The target is a bacterial YchJ-like middle NTF2-like domain-containing protein.

Target sequence: MTSACPCGSGRGFDDCCAPLLAGQPAPSPEALMRSRYSAFVKGDVAYLGTTLAPEALVDYDPKETEALVEAARWQGLEIRSSGIDETGEKGHVEFVARYTAGGKPYVHHELGSFRIVEGRWLYVDGVMNPRPPQRVVANKVGRNDPCPCGSGQKFKKCCGA

Starting minibinder sequence: MKRVYEELGFSDEEKKEVVKRLLKEETPPLKEAFANAAMGGKVPKEVYEYVKRWMEERRKKLQ

All structures and binding outcomes described here come from computation, not from measurement.

## V19I/K31I

The binder's V19, in helix 2, rests against target E64, A67 and L68, while its K31, in helix 3, hydrogen-bonds to target Y99 and touches Y106. Replacing both with isoleucine leaves predicted binding essentially unchanged. I19 lies against target K63 and E64, and I31 keeps only Y106, so the lysine's hydrogen bond seems dispensable. The starting design remains the parent, the best design so far, and only variants that outperform it are carried forward.

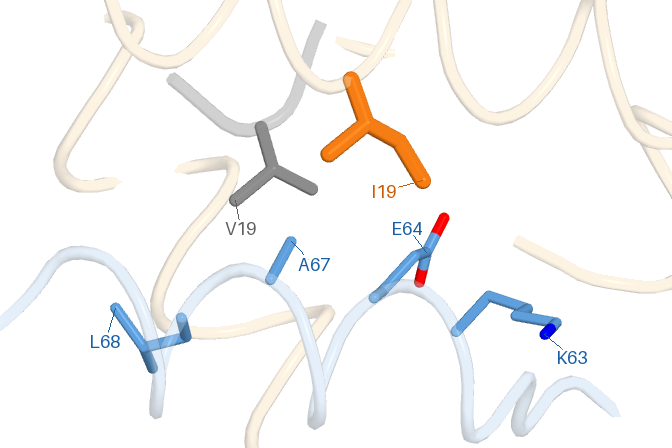
V19I beside target K63, E64, A67 and L68, with the old side chain gray, the new one orange and target residues blue. These views use one predicted model apiece and draw its polar contacts as dashes; the description keeps to bonds found in a majority of the models.

## K2F/E32D

K2, in helix 1, pairs its backbone with target D59 and packs along D59, Y60 and D61. E32, in helix 3, touches target M128 and N129, hydrogen-bonding to the latter. This variant is far less likely to bind, by the model. D32 keeps the hydrogen bond, but F2 reaches only D59, which makes position 2 the likelier cause.

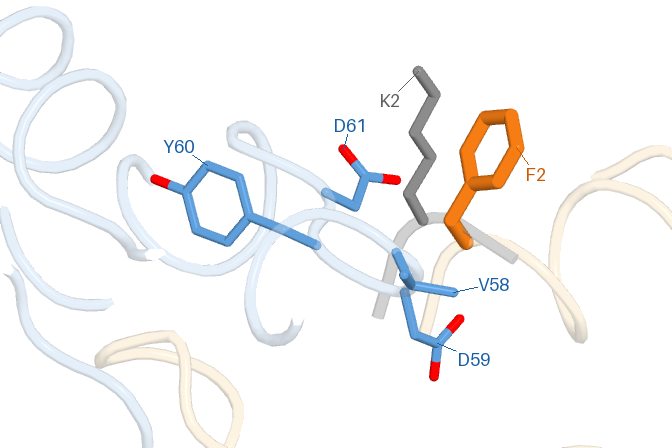
K2F with target residues V58 to D61.

## K2F

Here the lysine lying along target D59 to D61 is replaced alone. Predicted binding is again sharply reduced, so this replacement is enough to do the damage. F2 keeps the backbone pairing but none of the packing. A flexible, positive side chain probably suits this acidic stretch better than an aromatic ring.

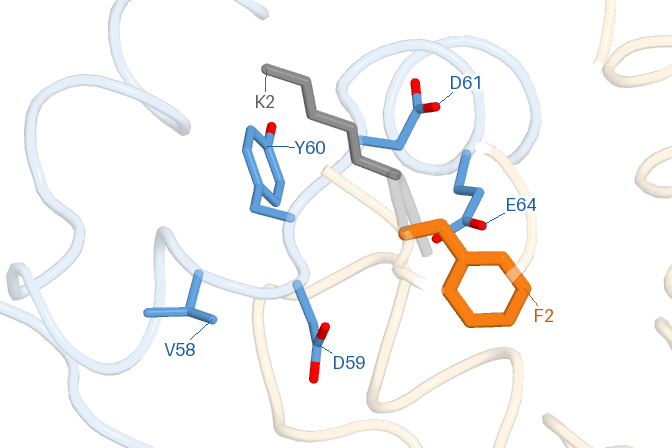
K2F near target D59, Y60, D61 and E64.

## K15E/K31Y

K15, in helix 2, forms a salt bridge with target D61, and K31 hydrogen-bonds to target Y99. With both replaced, predicted binding is reduced. Y31 packs against target Y99 and Y106. E15 finds a salt bridge with target K63 but sits close to D61 and E64, and that repulsion plausibly contributes.

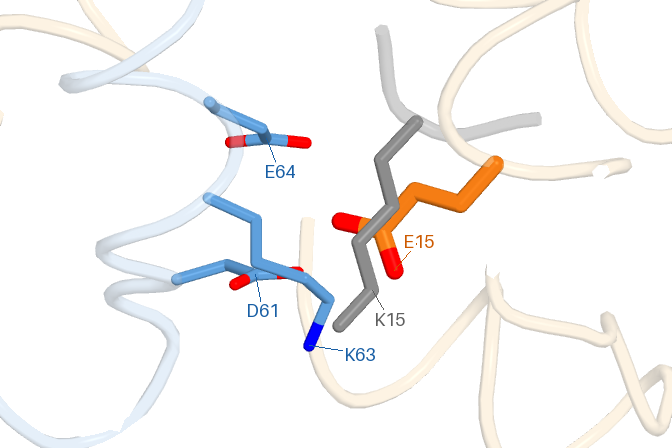
K15E among target D61, K63 and E64.

## K15R/E32D

This variant alters the lysine paired with target D61 and the glutamate bonded to target N129, preserving both charges. It is less likely to bind, by the model. D32 still bonds to N129, whereas R15 leaves D61 and touches only target K63. Positive charge alone may not suffice at position 15, though either replacement could be responsible.

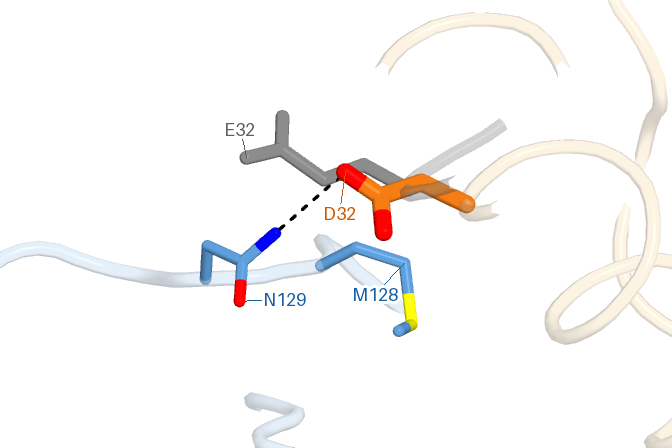
E32D beside target M128 and N129.

## D12Q/N36R

D12, in helix 2, touches target K63. N36, in helix 3, hydrogen-bonds to target D125 and the G126 backbone and lies against M128. Predicted binding is reduced for the pair. Q12 still touches K63, but R36 on the binder holds only G126. The arginine may fit this strand poorly, or removing an acid beside K63 may be costly.

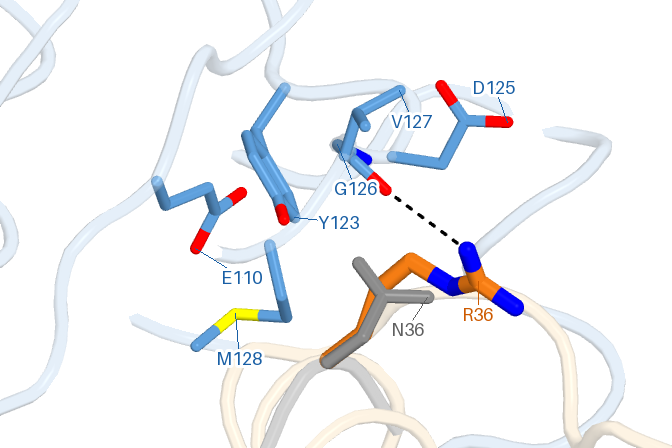
N36R near target D125, G126 and M128.

## V19L

The valine seated on target E64, A67 and L68 becomes leucine, and the model makes this variant less likely to bind. L19 touches only E64, and the binder's D12 and K15 lose packing nearby. Isoleucine also gave up A67 and L68 yet was tolerated alongside K31I, so the preference may be for a β-branched shape.

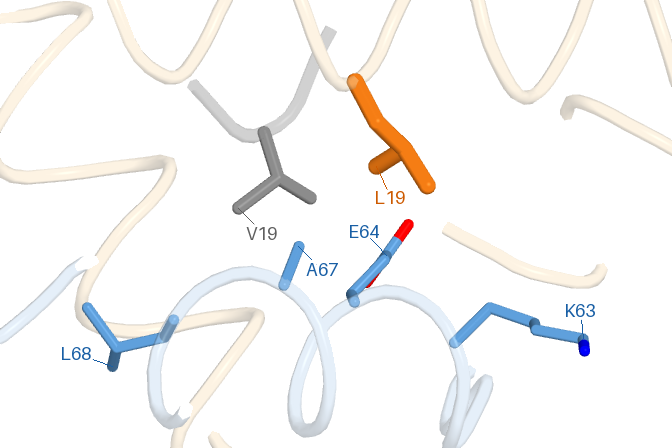
V19L against target K63, E64, A67 and L68.

## K15P/L23A

Both positions lie in helix 2, K15 paired with target D61 and L23 nestled among target L68, A71 and Y99. Predicted binding is greatly reduced, and there is no reliable model of the complex to inspect. Proline could disrupt the helix and alanine could leave a hydrophobic patch uncovered, but their effects cannot be separated.

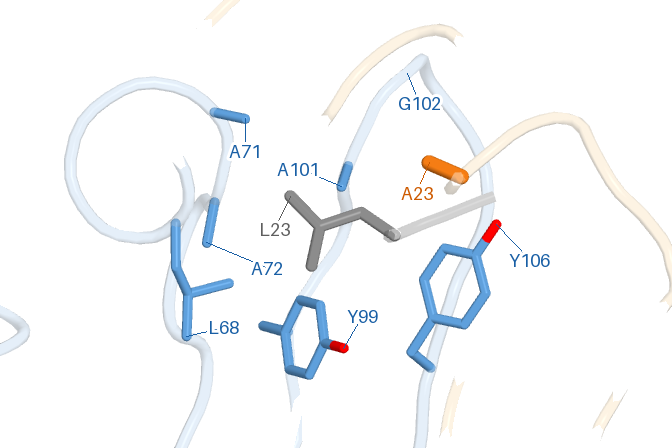
L23A with target L68, A71 and Y99.

## K31D/N36I

These replacements remove two hydrogen-bonding side chains from helix 3: K31, bonded to target Y99, and N36, bonded to target D125 and G126. The variant is much less likely to bind, by the model, which cannot place it with confidence. No contacts are available to explain this, although both aspartate and isoleucine favor a helix less than lysine or leucine does.

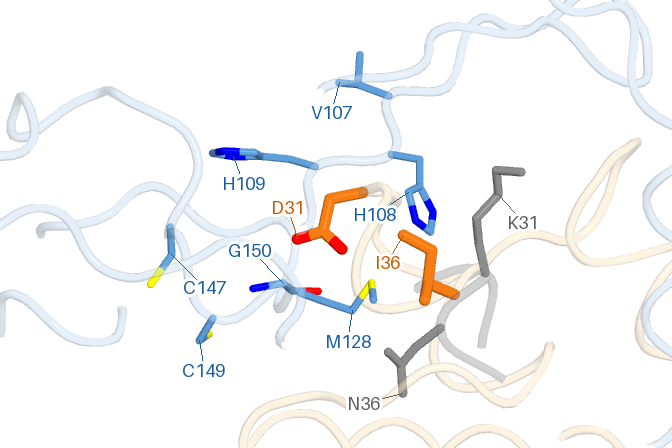
N36I and K31D, with target residues including V107, H108, H109 and M128.

## L23F/F34N

L23 sits on target L68, A71 and Y99, while F34, in helix 3, only grazes target E64. Predicted binding is strongly reduced. F23 keeps the leucine's partners and adds target A101 and Y106, and N34 makes no lasting contact. The interface does not account for the loss; perhaps F34 supports the binder's own fold.

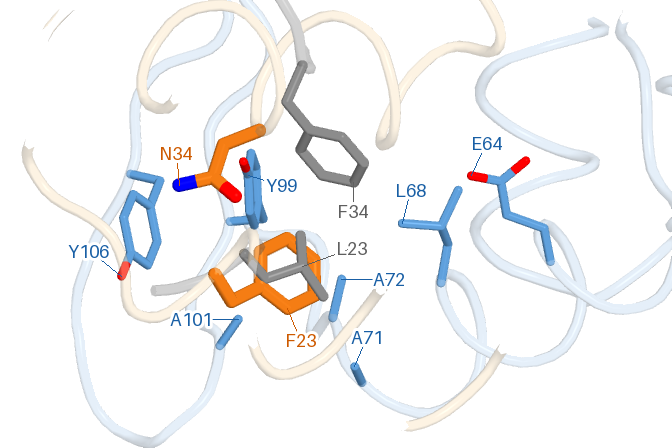
L23F and F34N with target E64, L68, A71, Y99, A101 and Y106.

## N36L

The asparagine bonded to target D125 and G126, and touching M128, becomes leucine. Predicted binding is improved, and this variant becomes the parent. L36 gives up both hydrogen bonds and spreads across target E110, G126, V127 and M128, while the binder's V43 gains contact with target D59. Leucine probably covers this surface well while favoring the helix, a combination that arginine and isoleucine, each tried only in a pair, may lack.

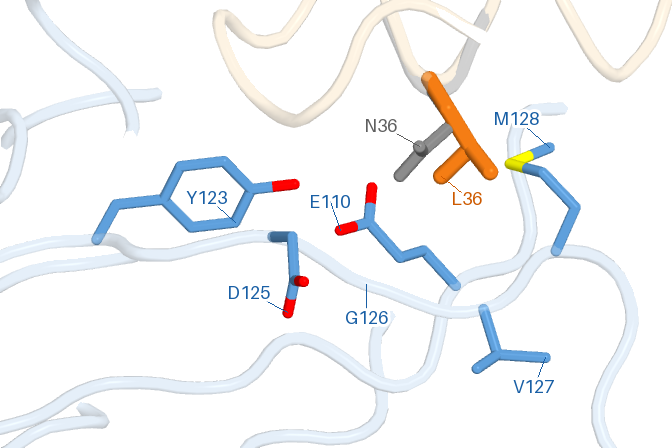
N36L over target E110, G126, V127 and M128.

## A35V

A35, in helix 3, touches target M128. With valine there, predicted binding stays about the same. V35 meets target H108 instead, while the binder's L36 and M39 lose target V127 and M33, respectively. The added bulk seems simply to trade contacts.

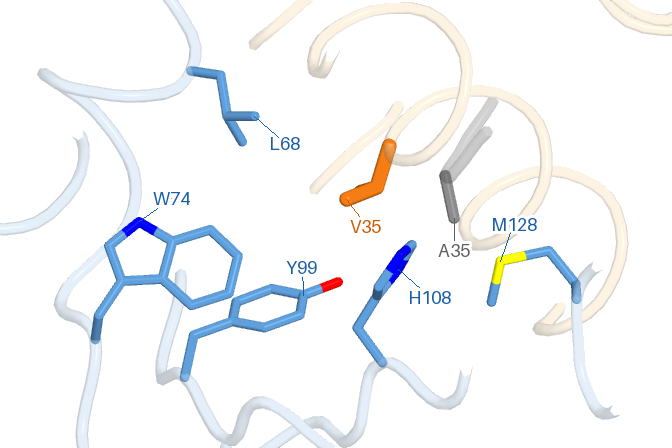
A35V near target H108 and M128.

## G41S

G41, in the loop after helix 3, makes only glancing contact with target A56 and Y123 to D125. By the model, the serine variant is about as likely to bind as its parent. S41 hydrogen-bonds to target Y123 and the G126 backbone and packs against D125, gains that may be offset by the loss of glycine's flexibility.

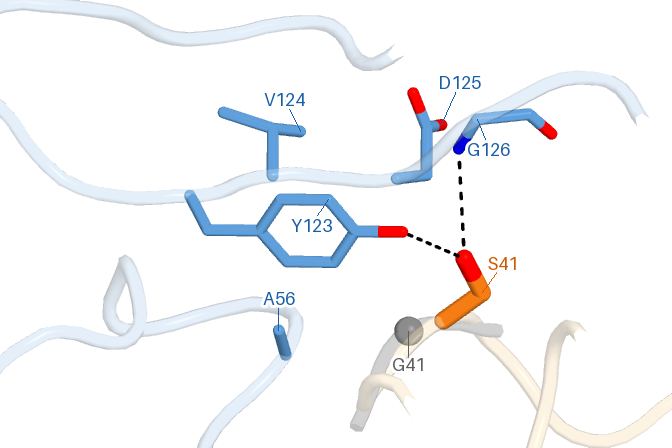
G41S beside target residues Y123 to G126.

## K42R/P44Y

Neither of these loop residues contacts the target consistently in the current parent. The variant is far more likely to bind, by the model, and becomes the new parent, with L36 retained. R42 forms a salt bridge and a backbone hydrogen bond with target D125, while Y44 has no stable partner. Arginine's grip on the carboxylate is the visible explanation, but replacing the proline may also let the loop settle differently.

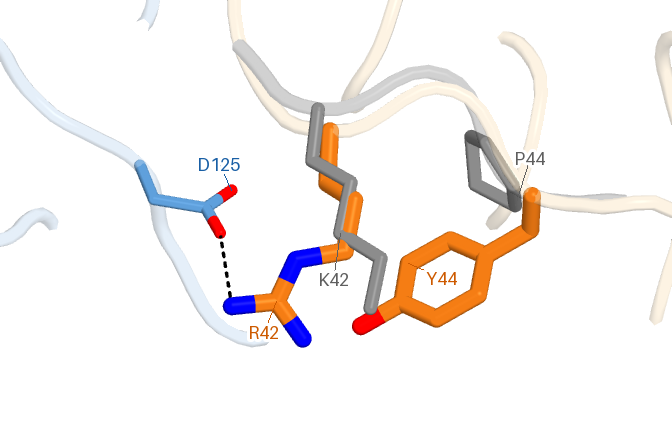
K42R and P44Y with target D125.

## V43D

V43, in the same loop, packs against target D59. Aspartate here leaves predicted binding severely reduced. D43 makes no persistent contact, the binder shifts, and its R3 loses a salt bridge to D59. Repulsion between the two aspartates is a likely cause.

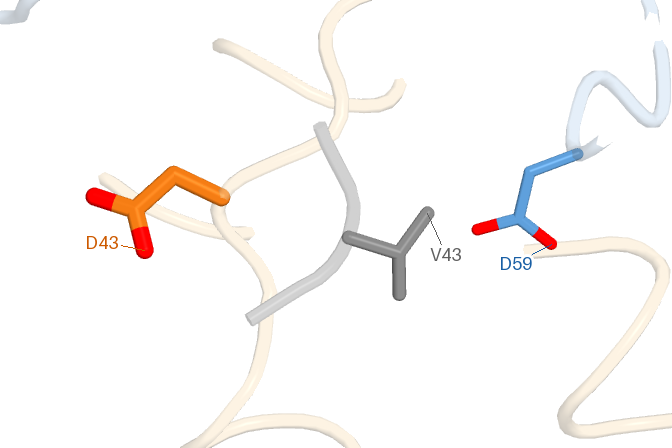
V43D near target D59.

## L23M/E26K

In this parent, L23 touches target L68 and A71, and E26, in the following loop, forms a salt bridge with target K104 and touches Y106. Predicted binding is effectively unchanged. M23 extends to target A72 and Y99, while K26 keeps Y106 but faces the like charge of K104. Either the effects cancel or neither matters much.

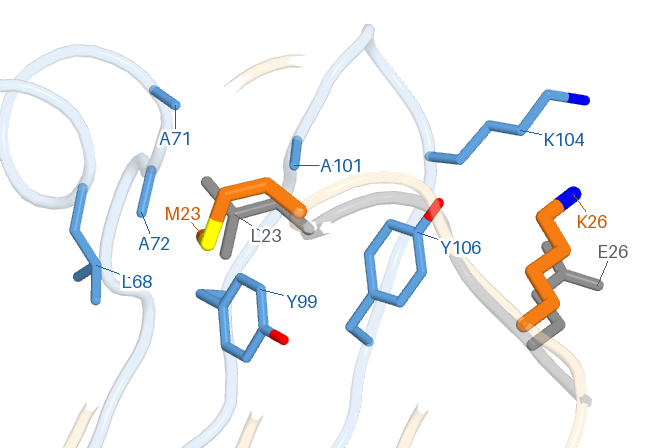
L23M and E26K with target L68, A71, A72, Y99, K104 and Y106.

## V43A

The valine against target D59 is trimmed to alanine. This variant is less likely to bind, by the model, though the drop is smaller than with aspartate. A43 scarcely reaches D59, and the binder's R42 loses its backbone bond to target D125. Valine's bulk probably helps position the loop.

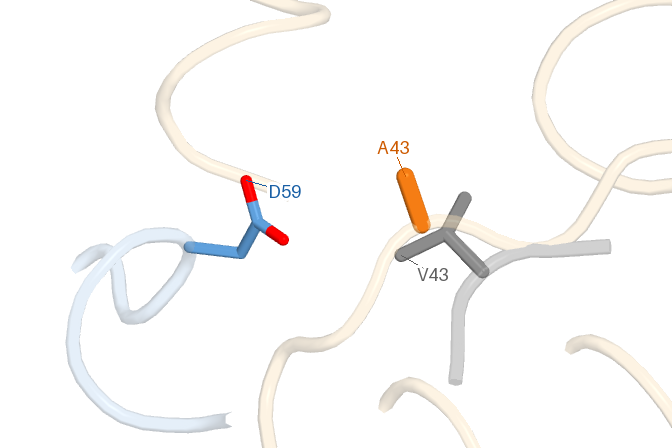
V43A beside target D59.

## G41S with R42 and Y44

Serine again replaces the glycine that brushes target Y123 to D125, now in the parent carrying R42 and Y44. This time predicted binding is greatly reduced. S41 packs against target Y123 and D125 and bonds to the G126 backbone, but R42 loses its backbone bond to D125. The altered loop may need glycine in a way the earlier one did not.

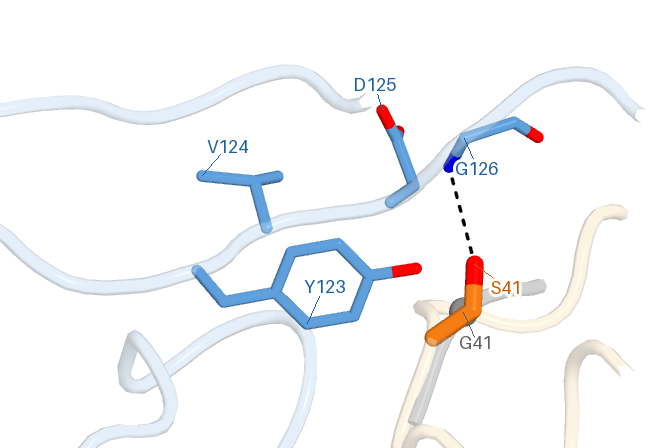
G41S with target Y123, V124, D125 and G126.

## M39Q

M39, in helix 3, sits among target M33, F40, H108 and Y123, and its backbone bonds to target R36. The model makes the glutamine variant much less likely to bind. Q39 adds a hydrogen bond to target R36 but loses M33 and H108. A polar amide is probably a poor substitute for methionine in this largely hydrophobic pocket.

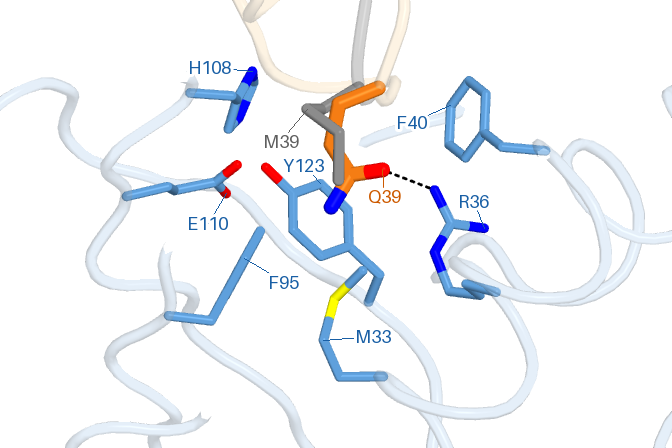
M39Q among target M33, R36, F40, H108 and Y123.

## The final design and the target's preferences

The best design carries N36L/K42R/P44Y. Its interface is confidently modelled, and its predicted binding is much improved over the start.

Final sequence: MKRVYEELGFSDEEKKEVVKRLLKEETPPLKEAFALAAMGGRVYKEVYEYVKRWMEERRKKLQ

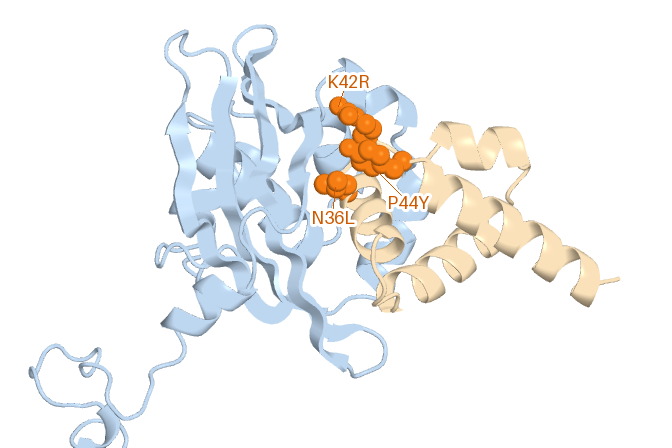
The whole final complex, with the target pale blue, the binder pale orange and the side chains that differ from the start as orange spheres.

The predictions favor a binder that holds two regions of the target. Along the acidic stretch from target D59 to E64, they favor backbone pairing through the binder's first two residues, with K2, R3 and probably K15 supplying positive charge. On the adjoining target helix, they favor a β-branched residue at binder position 19 and leucine, or perhaps methionine, at 23.

Around the target's strands, the model prefers leucine at binder position 36 and methionine in the pocket at 39. The binder's loop fares best with glycine at 41, arginine at 42 facing target D125, together with tyrosine at 44, and valine at 43 against target D59. Positions 26, 31 and 35 appear to allow some variation.

The predictions argue against phenylalanine at binder position 2, acids facing target D59 or D61, glutamine at 39 and alanine at 43. Extra hydrogen bonds alone do not improve predicted binding here, and a replacement tolerated in one parent can be costly once its neighbors change.